How do you cover a patch of leucines and prolines that has long, positively charged side chains at its edges? A binder has to shield the nonpolar middle from water without stranding the arginines and lysine around it. That was the problem posed by this site on a bacterial N-acetyltransferase domain-containing protein. Every structure and outcome here comes from a computed prediction of the interface, not from measurement.

Target sequence: MESLLTDRLLLLPLTLRDAQQIQQKFPIWDVVKYLDASAVPWPYPAEGGLTFVRDIALPKMQCGSGFFWSIRPKVAPDTLIGVINLVCDTEDHRGFWLSPEWQGQGLISEASTAVTHFWFTQLNRPYLRVTKAAPNQASAAISRKNGMRLVGREERDYVGGHFPTEIWEIRREEWLKNNR

Starting minibinder, 66 residues: MFSKKFLKSMKPLVREYKKNGSIDEDDKQWVVAFYLIYKSENGLPAPDLSLKEIIDFLAENVFDID

Co-folded model of the target and the binder:
Amino acid sequence: MESLLTDRLLLLPLTLRDAQQIQQKFPIWDVVKYLDASAVPWPYPAEGGLTFVRDIALPKMQCGSGFFWSIRPKVAPDTLIGVINLVCDTEDHRGFWLSPEWQGQGLISEASTAVTHFWFTQLNRPYLRVTKAAPNQASAAISRKNGMRLVGREERDYVGGHFPTEIWEIRREEWLKNNR
Amino acid sequence: MFSKKFLKSMKPLVREYKKNGSIDEDDKQWVVAFYLIYKSENGLPAPDLSLKEIIDFLAENVFDID
Repeated sequence: MESLLTDRLLLLPLTLRDAQQIQQKFPIWDVVKYLDASAVPWPYPAEGGLTFVRDIALPKMQCGSGFFWSIRPKVAPDTLIGVINLVCDTEDHRGFWLSPEWQGQGLISEASTAVTHFWFTQLNRPYLRVTKAAPNQASAAISRKNGMRLVGREERDYVGGHFPTEIWEIRREEWLKNNR
Repeated sequence: MFSKKFLKSMKPLVREYKKNGSIDEDDKQWVVAFYLIYKSENGLPAPDLSLKEIIDFLAENVFDID
């Protein structure tokens, strides 16, 4: 699994060394409230970062069913500021979180573009489908920026409550046309 | 442009590989990441090299290591 580099970011495959920074930075209400309740225990366990990396991320990367990167500023690559992932064996293909102090600067859109390029050109997948809580307006803006189309709705349990959920999709040919 | 801290952490890894023929697995991806950032910050293409080739490039062109 390879690192990805953007204008401002290093996306580095997760290792066990990342567990401590994930434990320190992820369990923040504004980070987790729109994440799937079945995937994120709340209150976050004292070993949540370790069990996430060791028991979820690394096994999926080893078997090729998932790809997980730490998000790091290129000018300060020792600092983990979030995680972005691709999962191939469900219909919810891309997930992410970013520390609040790094939000609002287009960094998630930048990271999303890089991993979506990987999804379509390295993994050769036919479409990318993502879900998001309807109240999460920042996530909707990222999907629209990526050229994704709203293709469905459902209900889901999130850490912050039971919310309407939007399903967004883009096809490989649409992506390649817009992102040569 | 690299921080002095990041540069300082990479040179020992390159030296260790040159001496021992290997480094810790997690350090391998940091060396690759450093190579990619170096190429990007200097406006250079980053061909898909083996770890040994990346180490040799960094030893010769960045760190001046025998």

The binder met the site mostly through its second helix. At one end, its Asp24, Asp26 and Asp27 gathered around the target's Arg17. Its Gln29, Trp30 and Ala33 covered the middle, and its Ile37, Ser40 and Glu41 reached the target's Lys74. Each trial changed the parent sequence, meaning the best binder up to that point.

Trial 1 was D26E/W30Y/L36Y/E41R. Asp26 had lain against the target's Thr15 and paired with Arg17, while Trp30 rested on the target's Leu12, Arg72 and Pro77. Leu36 grazed target Ser3 and Leu5, and Glu41 formed a salt bridge with target Lys74. In predicted binding, the parent sequence had a large advantage. The variant could not be placed reliably, so its contacts were unknown. Arginine may have repelled Lys74, and tyrosine offers less surface than tryptophan, but neither effect was isolated.

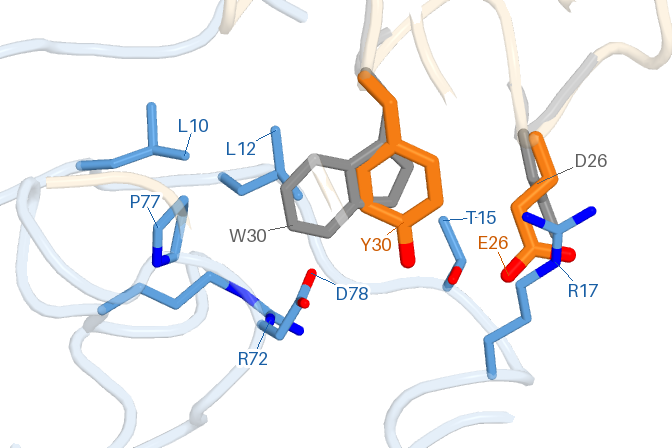
W30Y and D26E laid onto the earlier pose, with old side chains gray, new ones orange, and target residues including Leu12, Arg17, Arg72 and Pro77 blue. Throughout, dashed lines are the polar contacts of just the one model drawn; the text counts only contacts that most of the models share.

Trial 2, D26W/Q29F, replaced that same aspartate along with Gln29, which touched the target's Leu12 and Pro13 and hydrogen-bonded to the Pro13 backbone. It would seem that this left predicted affinity far lower. No trustworthy complex emerged. Perhaps the rings cost polar interactions without finding room to compensate.

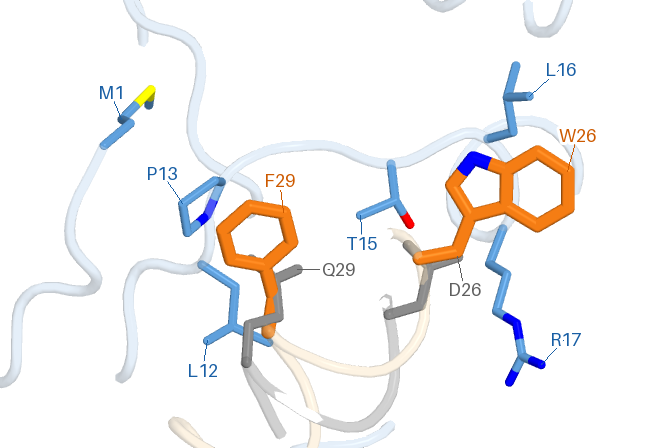
Q29F and D26W near target Leu12, Pro13, Thr15 and Arg17.

Trial 3, Q29P/W30L, changed the neighboring binder residues that shared the target's Leu12. If I had to sum up the prediction in a word, it'd be worse, and by a lot. The binding geometry was uncertain, but proline lacks the amide hydrogen a helix uses, and leucine probably could not span the surface under the indole.

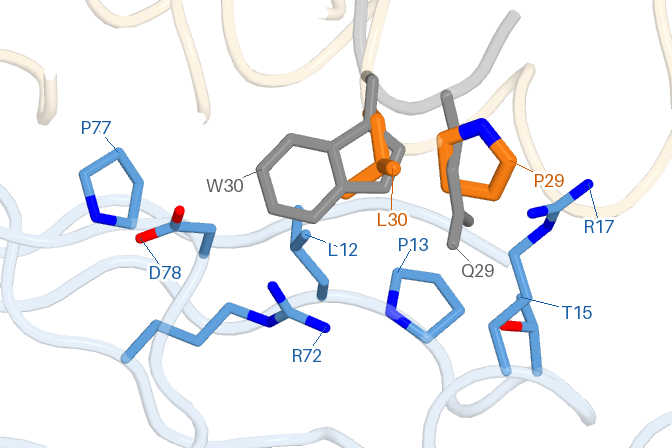
W30L and Q29P with target Leu12, Pro13, Arg72 and Pro77.

Trial 4, D26I/A33F, removed an acid beside the target's Arg17 and enlarged Ala33, which sat against the target's Leu10. The computed binding outlook was strongly negative. With no dependable structure, I can only suggest that the lost charge, crowding by the phenyl ring, or both were responsible.

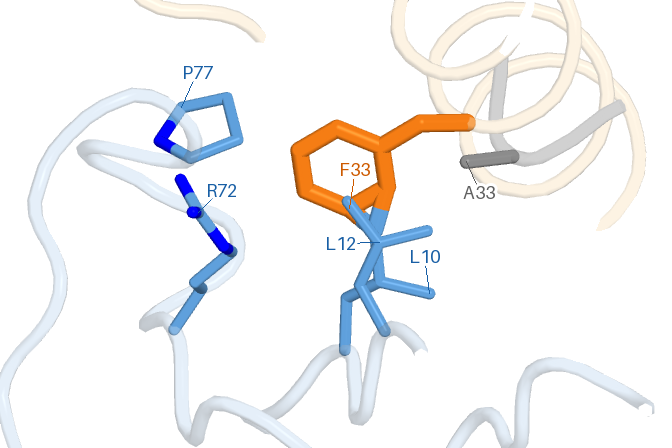
A33F with target Leu10, Leu12, Arg72 and Pro77.

Trial 5, A33I/E41Q, put a branched side chain over the target's Leu10 and neutralized the glutamate paired with its Lys74. Placed in the parent sequence, these replacements shifted predicted binding very unfavorably. Again the binder found no convincing position. Alanine lets a helix approach closely, so extra bulk may have held it away.

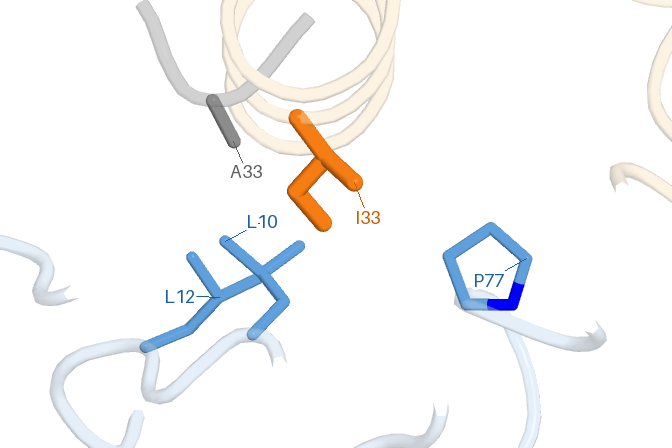
A33I with target Leu10, Leu12 and Pro77.

Trial 6 was Q29M/I37L. Gln29 had its hydrogen bond to the target's Pro13 backbone, and Ile37 touched only the target's Lys74. Against the parent sequence, the predicted advantage went to the variant. Met29 gave up the hydrogen bond but lay along target Leu12, Pro13 and Thr15, while Leu37 reached target Leu5, Leu10 and Pro77 as well as Lys74. A flexible methionine and a branch point farther from the backbone plausibly fitted the nonpolar surface better. Both were carried forward and share the credit.

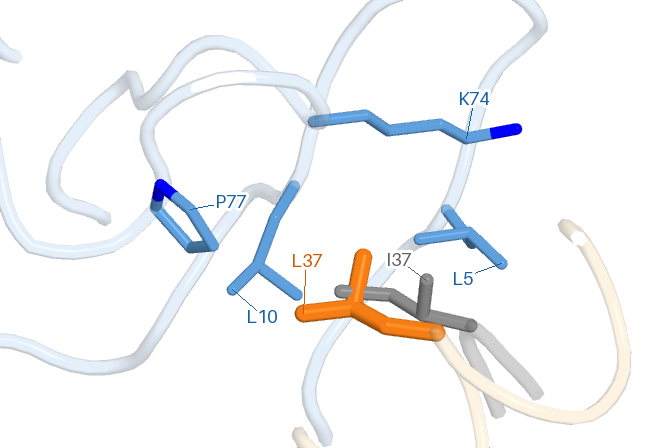
I37L among target Leu5, Leu10, Lys74 and Pro77.

Trial 7, F2W/L37W, enlarged that leucine and Phe2, a binder loop residue that brushed the target's Lys74 and Pro77. Modelled affinity appeared to end up much lower. Trp2 lay on target Leu10 and Pro77, and Trp37 touched Leu10 and Lys74, hydrogen-bonding to the latter's backbone. The binder's N-terminal residues gained hydrogen bonds to target Val75 and Asp78. However, its Phe6 and Trp30 lost target Pro77, and its Asp24 lost target Arg17. The larger rings apparently bought new contacts at the expense of more useful ones.

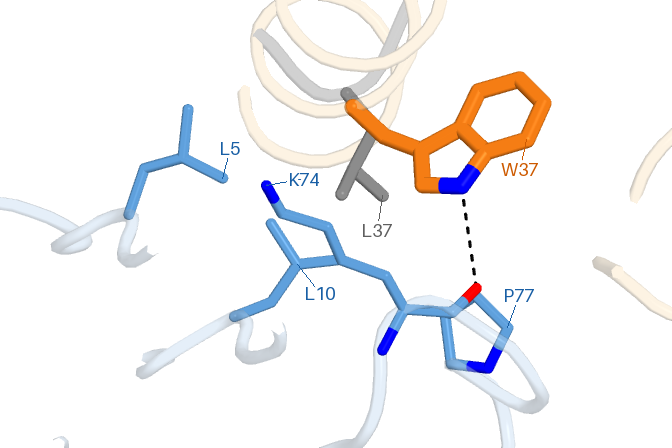
L37W among target Leu5, Leu10, Lys74 and Pro77.

Trial 8, A33L/L37M, changed the binder residues that shared the target's Leu10. In a couple of words, the prediction was much worse. There was no reliable pose to inspect, although the result fitted the earlier suggestion that position 33 had little room.

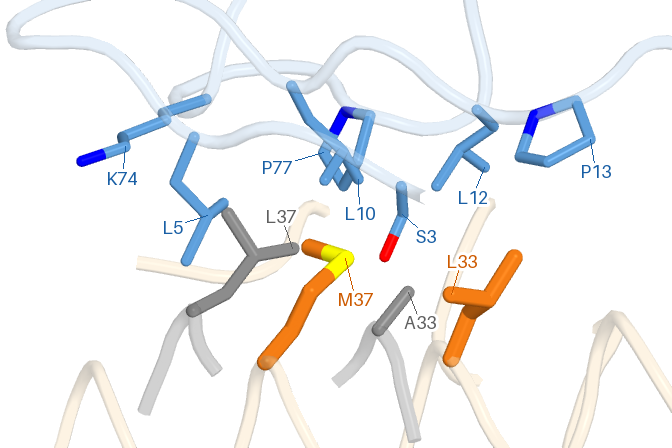
L37M and A33L with target Leu5, Leu10, Leu12, Lys74 and Pro77.

Trial 9, D26Q/D27Y, neutralized the helical aspartates that paired with the target's Arg17. The outlook for binding was predicted to be very poor. The complex was left unresolved, but since both replacements removed acids from one cluster, lost charge complementarity is the simplest inference.

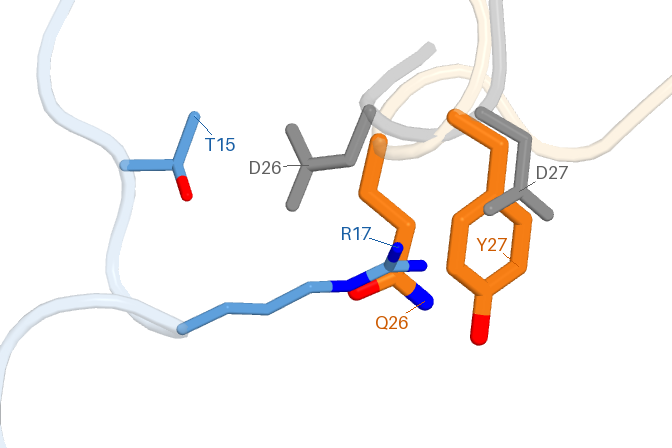
D26Q and D27Y laid onto the earlier pose beside target Thr15 and Arg17.

Trial 10, D27L/L36F, replaced Asp27, a partner of the target's Arg17, and Leu36, which skimmed the target's Ser3 and Leu5. In the parent sequence, the pair moved expected binding sharply downward. No credible placement was found. Leucine cannot form a salt bridge, though the added ring may also have mattered.

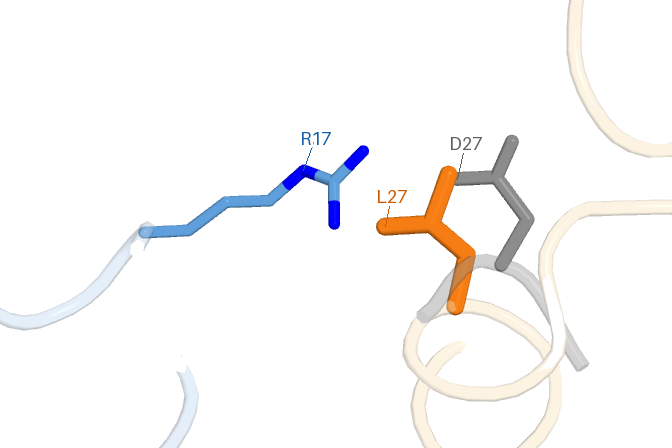
D27L beside target Arg17.

Trial 11, D26G/L37Y, deleted a side chain lying on the target's Thr15 and Arg17 and made the leucine near its Leu10 and Lys74 aromatic. The computed comparison heavily favored the parent sequence. New contacts could not be assigned. Glycine removes the charge and tends to loosen helices, and tyrosine may have fitted poorly.

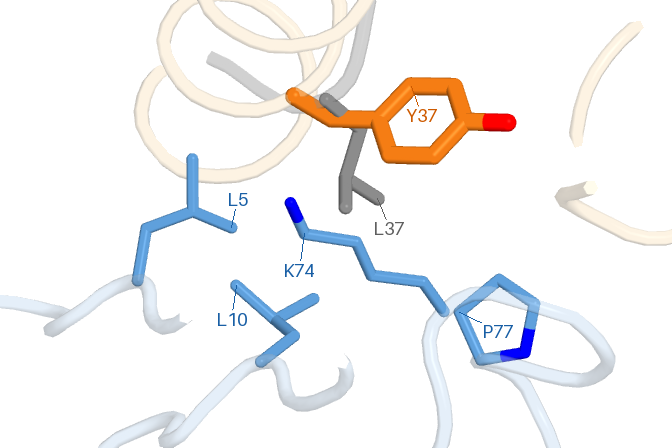
L37Y with target Leu5, Leu10, Lys74 and Pro77.

Trial 12 was S40D/E41A. Ser40 hydrogen-bonded to the target's Lys74, whereas Glu41 no longer held a consistent contact in this parent. It would seem that the pair left predicted affinity higher. Asp40 formed a salt bridge with target Lys74 and lay against both it and Leu5, while Ala41 stayed unengaged. In effect, the negative charge moved one position, probably to a better angle on the lysine. Both replacements were kept.

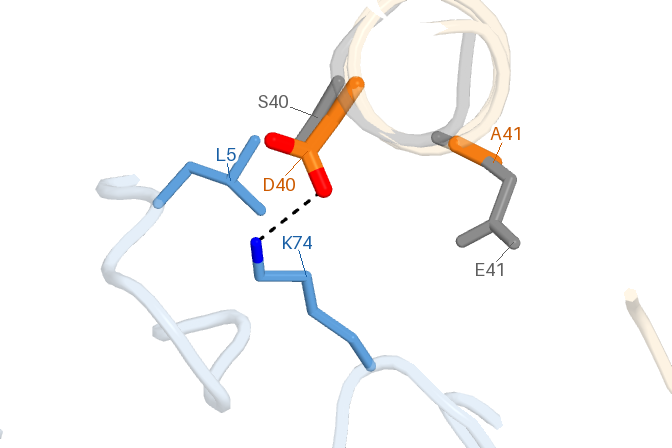
S40D and E41A near target Leu5 and Lys74.

Trial 13, K4E/V32K/I55A/V62A, changed residues across all three binder helices, none in regular contact with the target. My word for this prediction would be better. The new residues made no lasting contacts either, so the interface does not explain the gain. Altered charge or less hydrophobic bulk may have suited the binder's own fold. All four joined the parent sequence.

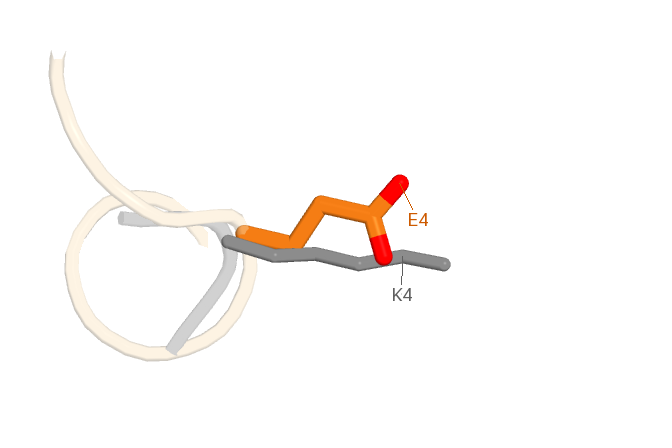
K4E, with no target residue close enough to draw.

Trial 14 was V31I/K39L/D40V/L49E. Of the old residues, only Asp40 engaged the target, at Leu5 and Lys74. The modelled binding outlook was strongly negative. Val40 merely grazed those residues, and the other three remained unengaged. Losing the salt bridge is the likeliest cause, though effects on the fold cannot be excluded.

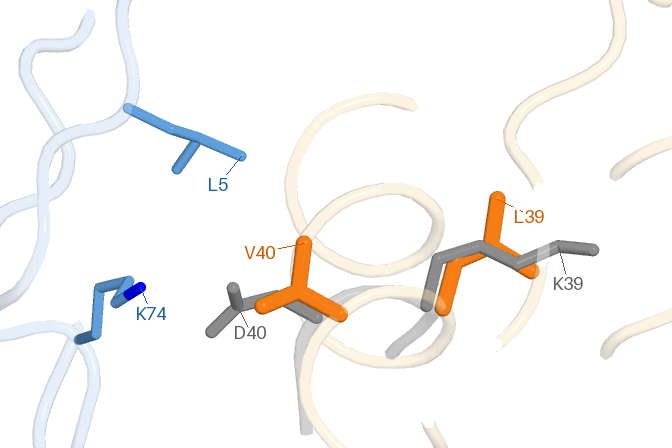
D40V and K39L near target Leu5 and Lys74.

Trial 15 was K5E/M29D/N61D/I65L. The binder's Lys5 lightly touched target Asp78, Met29 covered target Leu12, Pro13 and Thr15, and the other two had no regular partner. Together the replacements shifted predicted binding unfavorably. Glu5 lost its contact, and Asp29 only brushed target Ser3, Leu12 and Pro13. A short, charged side chain probably made a poor cover for that largely nonpolar stretch.

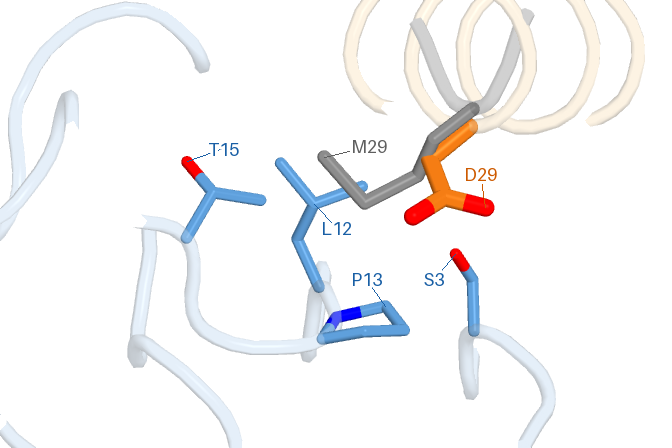
M29D with target Ser3, Leu12, Pro13 and Thr15.

Trial 16, F2I/D26K, changed Phe2, by now resting on the target's Pro77, and reversed a charge beside its Arg17. The parent sequence won the predicted comparison by a wide margin. Ile2 made no stable contact, and Lys26 touched target Arg17 without a salt bridge. The binder's Asp24 also lost that arginine, and its Phe6 lost target Asp78. Repulsion may have unsettled the acidic cluster.

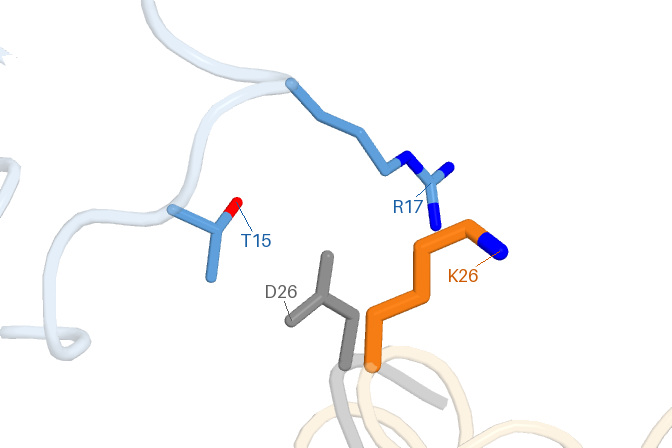
D26K beside target Thr15 and Arg17.

Trial 17 was F6W/M29P/W30A/L37Y. Phe6, on the first helix, had rested on the target's Pro77 and Asp78, and the other three covered the middle of the site. Expected affinity came out far lower. No pose could be trusted, and a helical proline, a missing indole and larger rings elsewhere were all plausible causes.

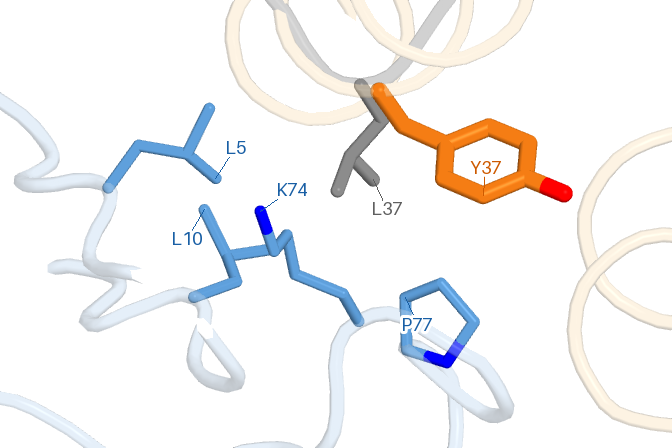
L37Y laid onto the earlier pose among target Leu5, Leu10, Lys74 and Pro77.

Trial 18, L51I/D64G, altered the third helix and the tail, where neither residue held onto the target. In a word, the prediction was neutral, and the parent sequence stayed. Neither new residue engaged the target. The binder's Phe2 lost target Pro77, suggesting that this contact mattered little.

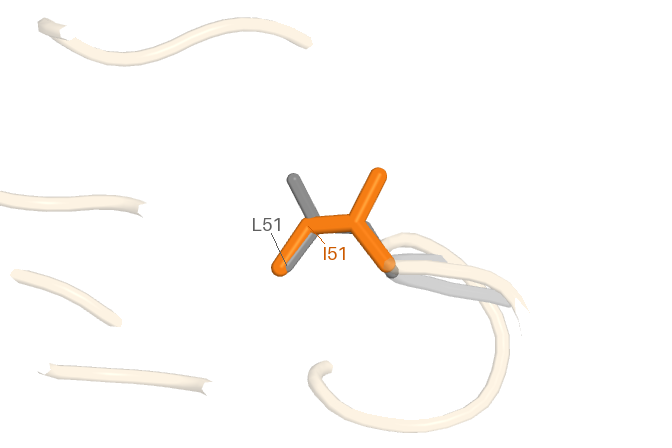
L51I, with no target residue close enough to draw.

The best design overall came from trial 13 and carried K4E/Q29M/V32K/I37L/S40D/E41A/I55A/V62A. Its interface was confidently modelled and predicted to be far better than the starting one.

Final sequence: MFSEKFLKSMKPLVREYKKNGSIDEDDKMWVKAFYLLYKDANGLPAPDLSLKEIADFLAENAFDID

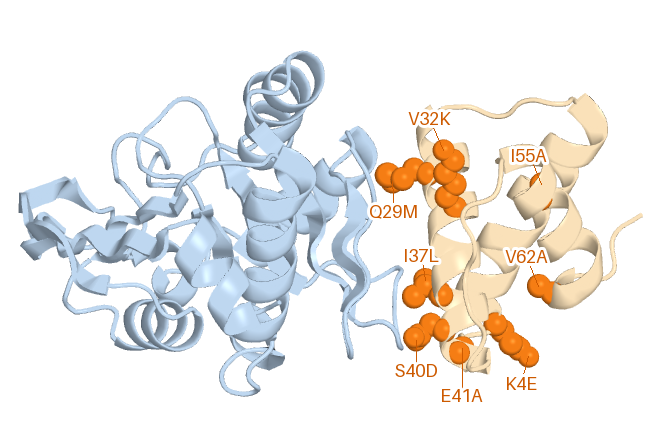
The final complex, with the target pale blue, the binder pale orange, and side chains that differ from the start as orange spheres.

The predictions favored a helix with acids at both ends and a closely fitted nonpolar face between them. That meant Asp24, Asp26 and Asp27 for the target's Arg17, and Asp40 for its Lys74. In the middle, they favored flexible Met29 along target Leu12 and Pro13, broad Trp30 across target Leu12, Arg72 and Pro77, small Ala33 over target Leu10, and medium-sized Leu37 beside it, with the binder's Phe6 helping to cover target Pro77.

They disfavored variants that replaced the aspartates at 26, 27 or 40, shrank Trp30, enlarged Ala33, put an aromatic ring at 37, or put proline, phenylalanine or aspartate at 29. Because every trial combined replacements, each of these single-position preferences remains an inference.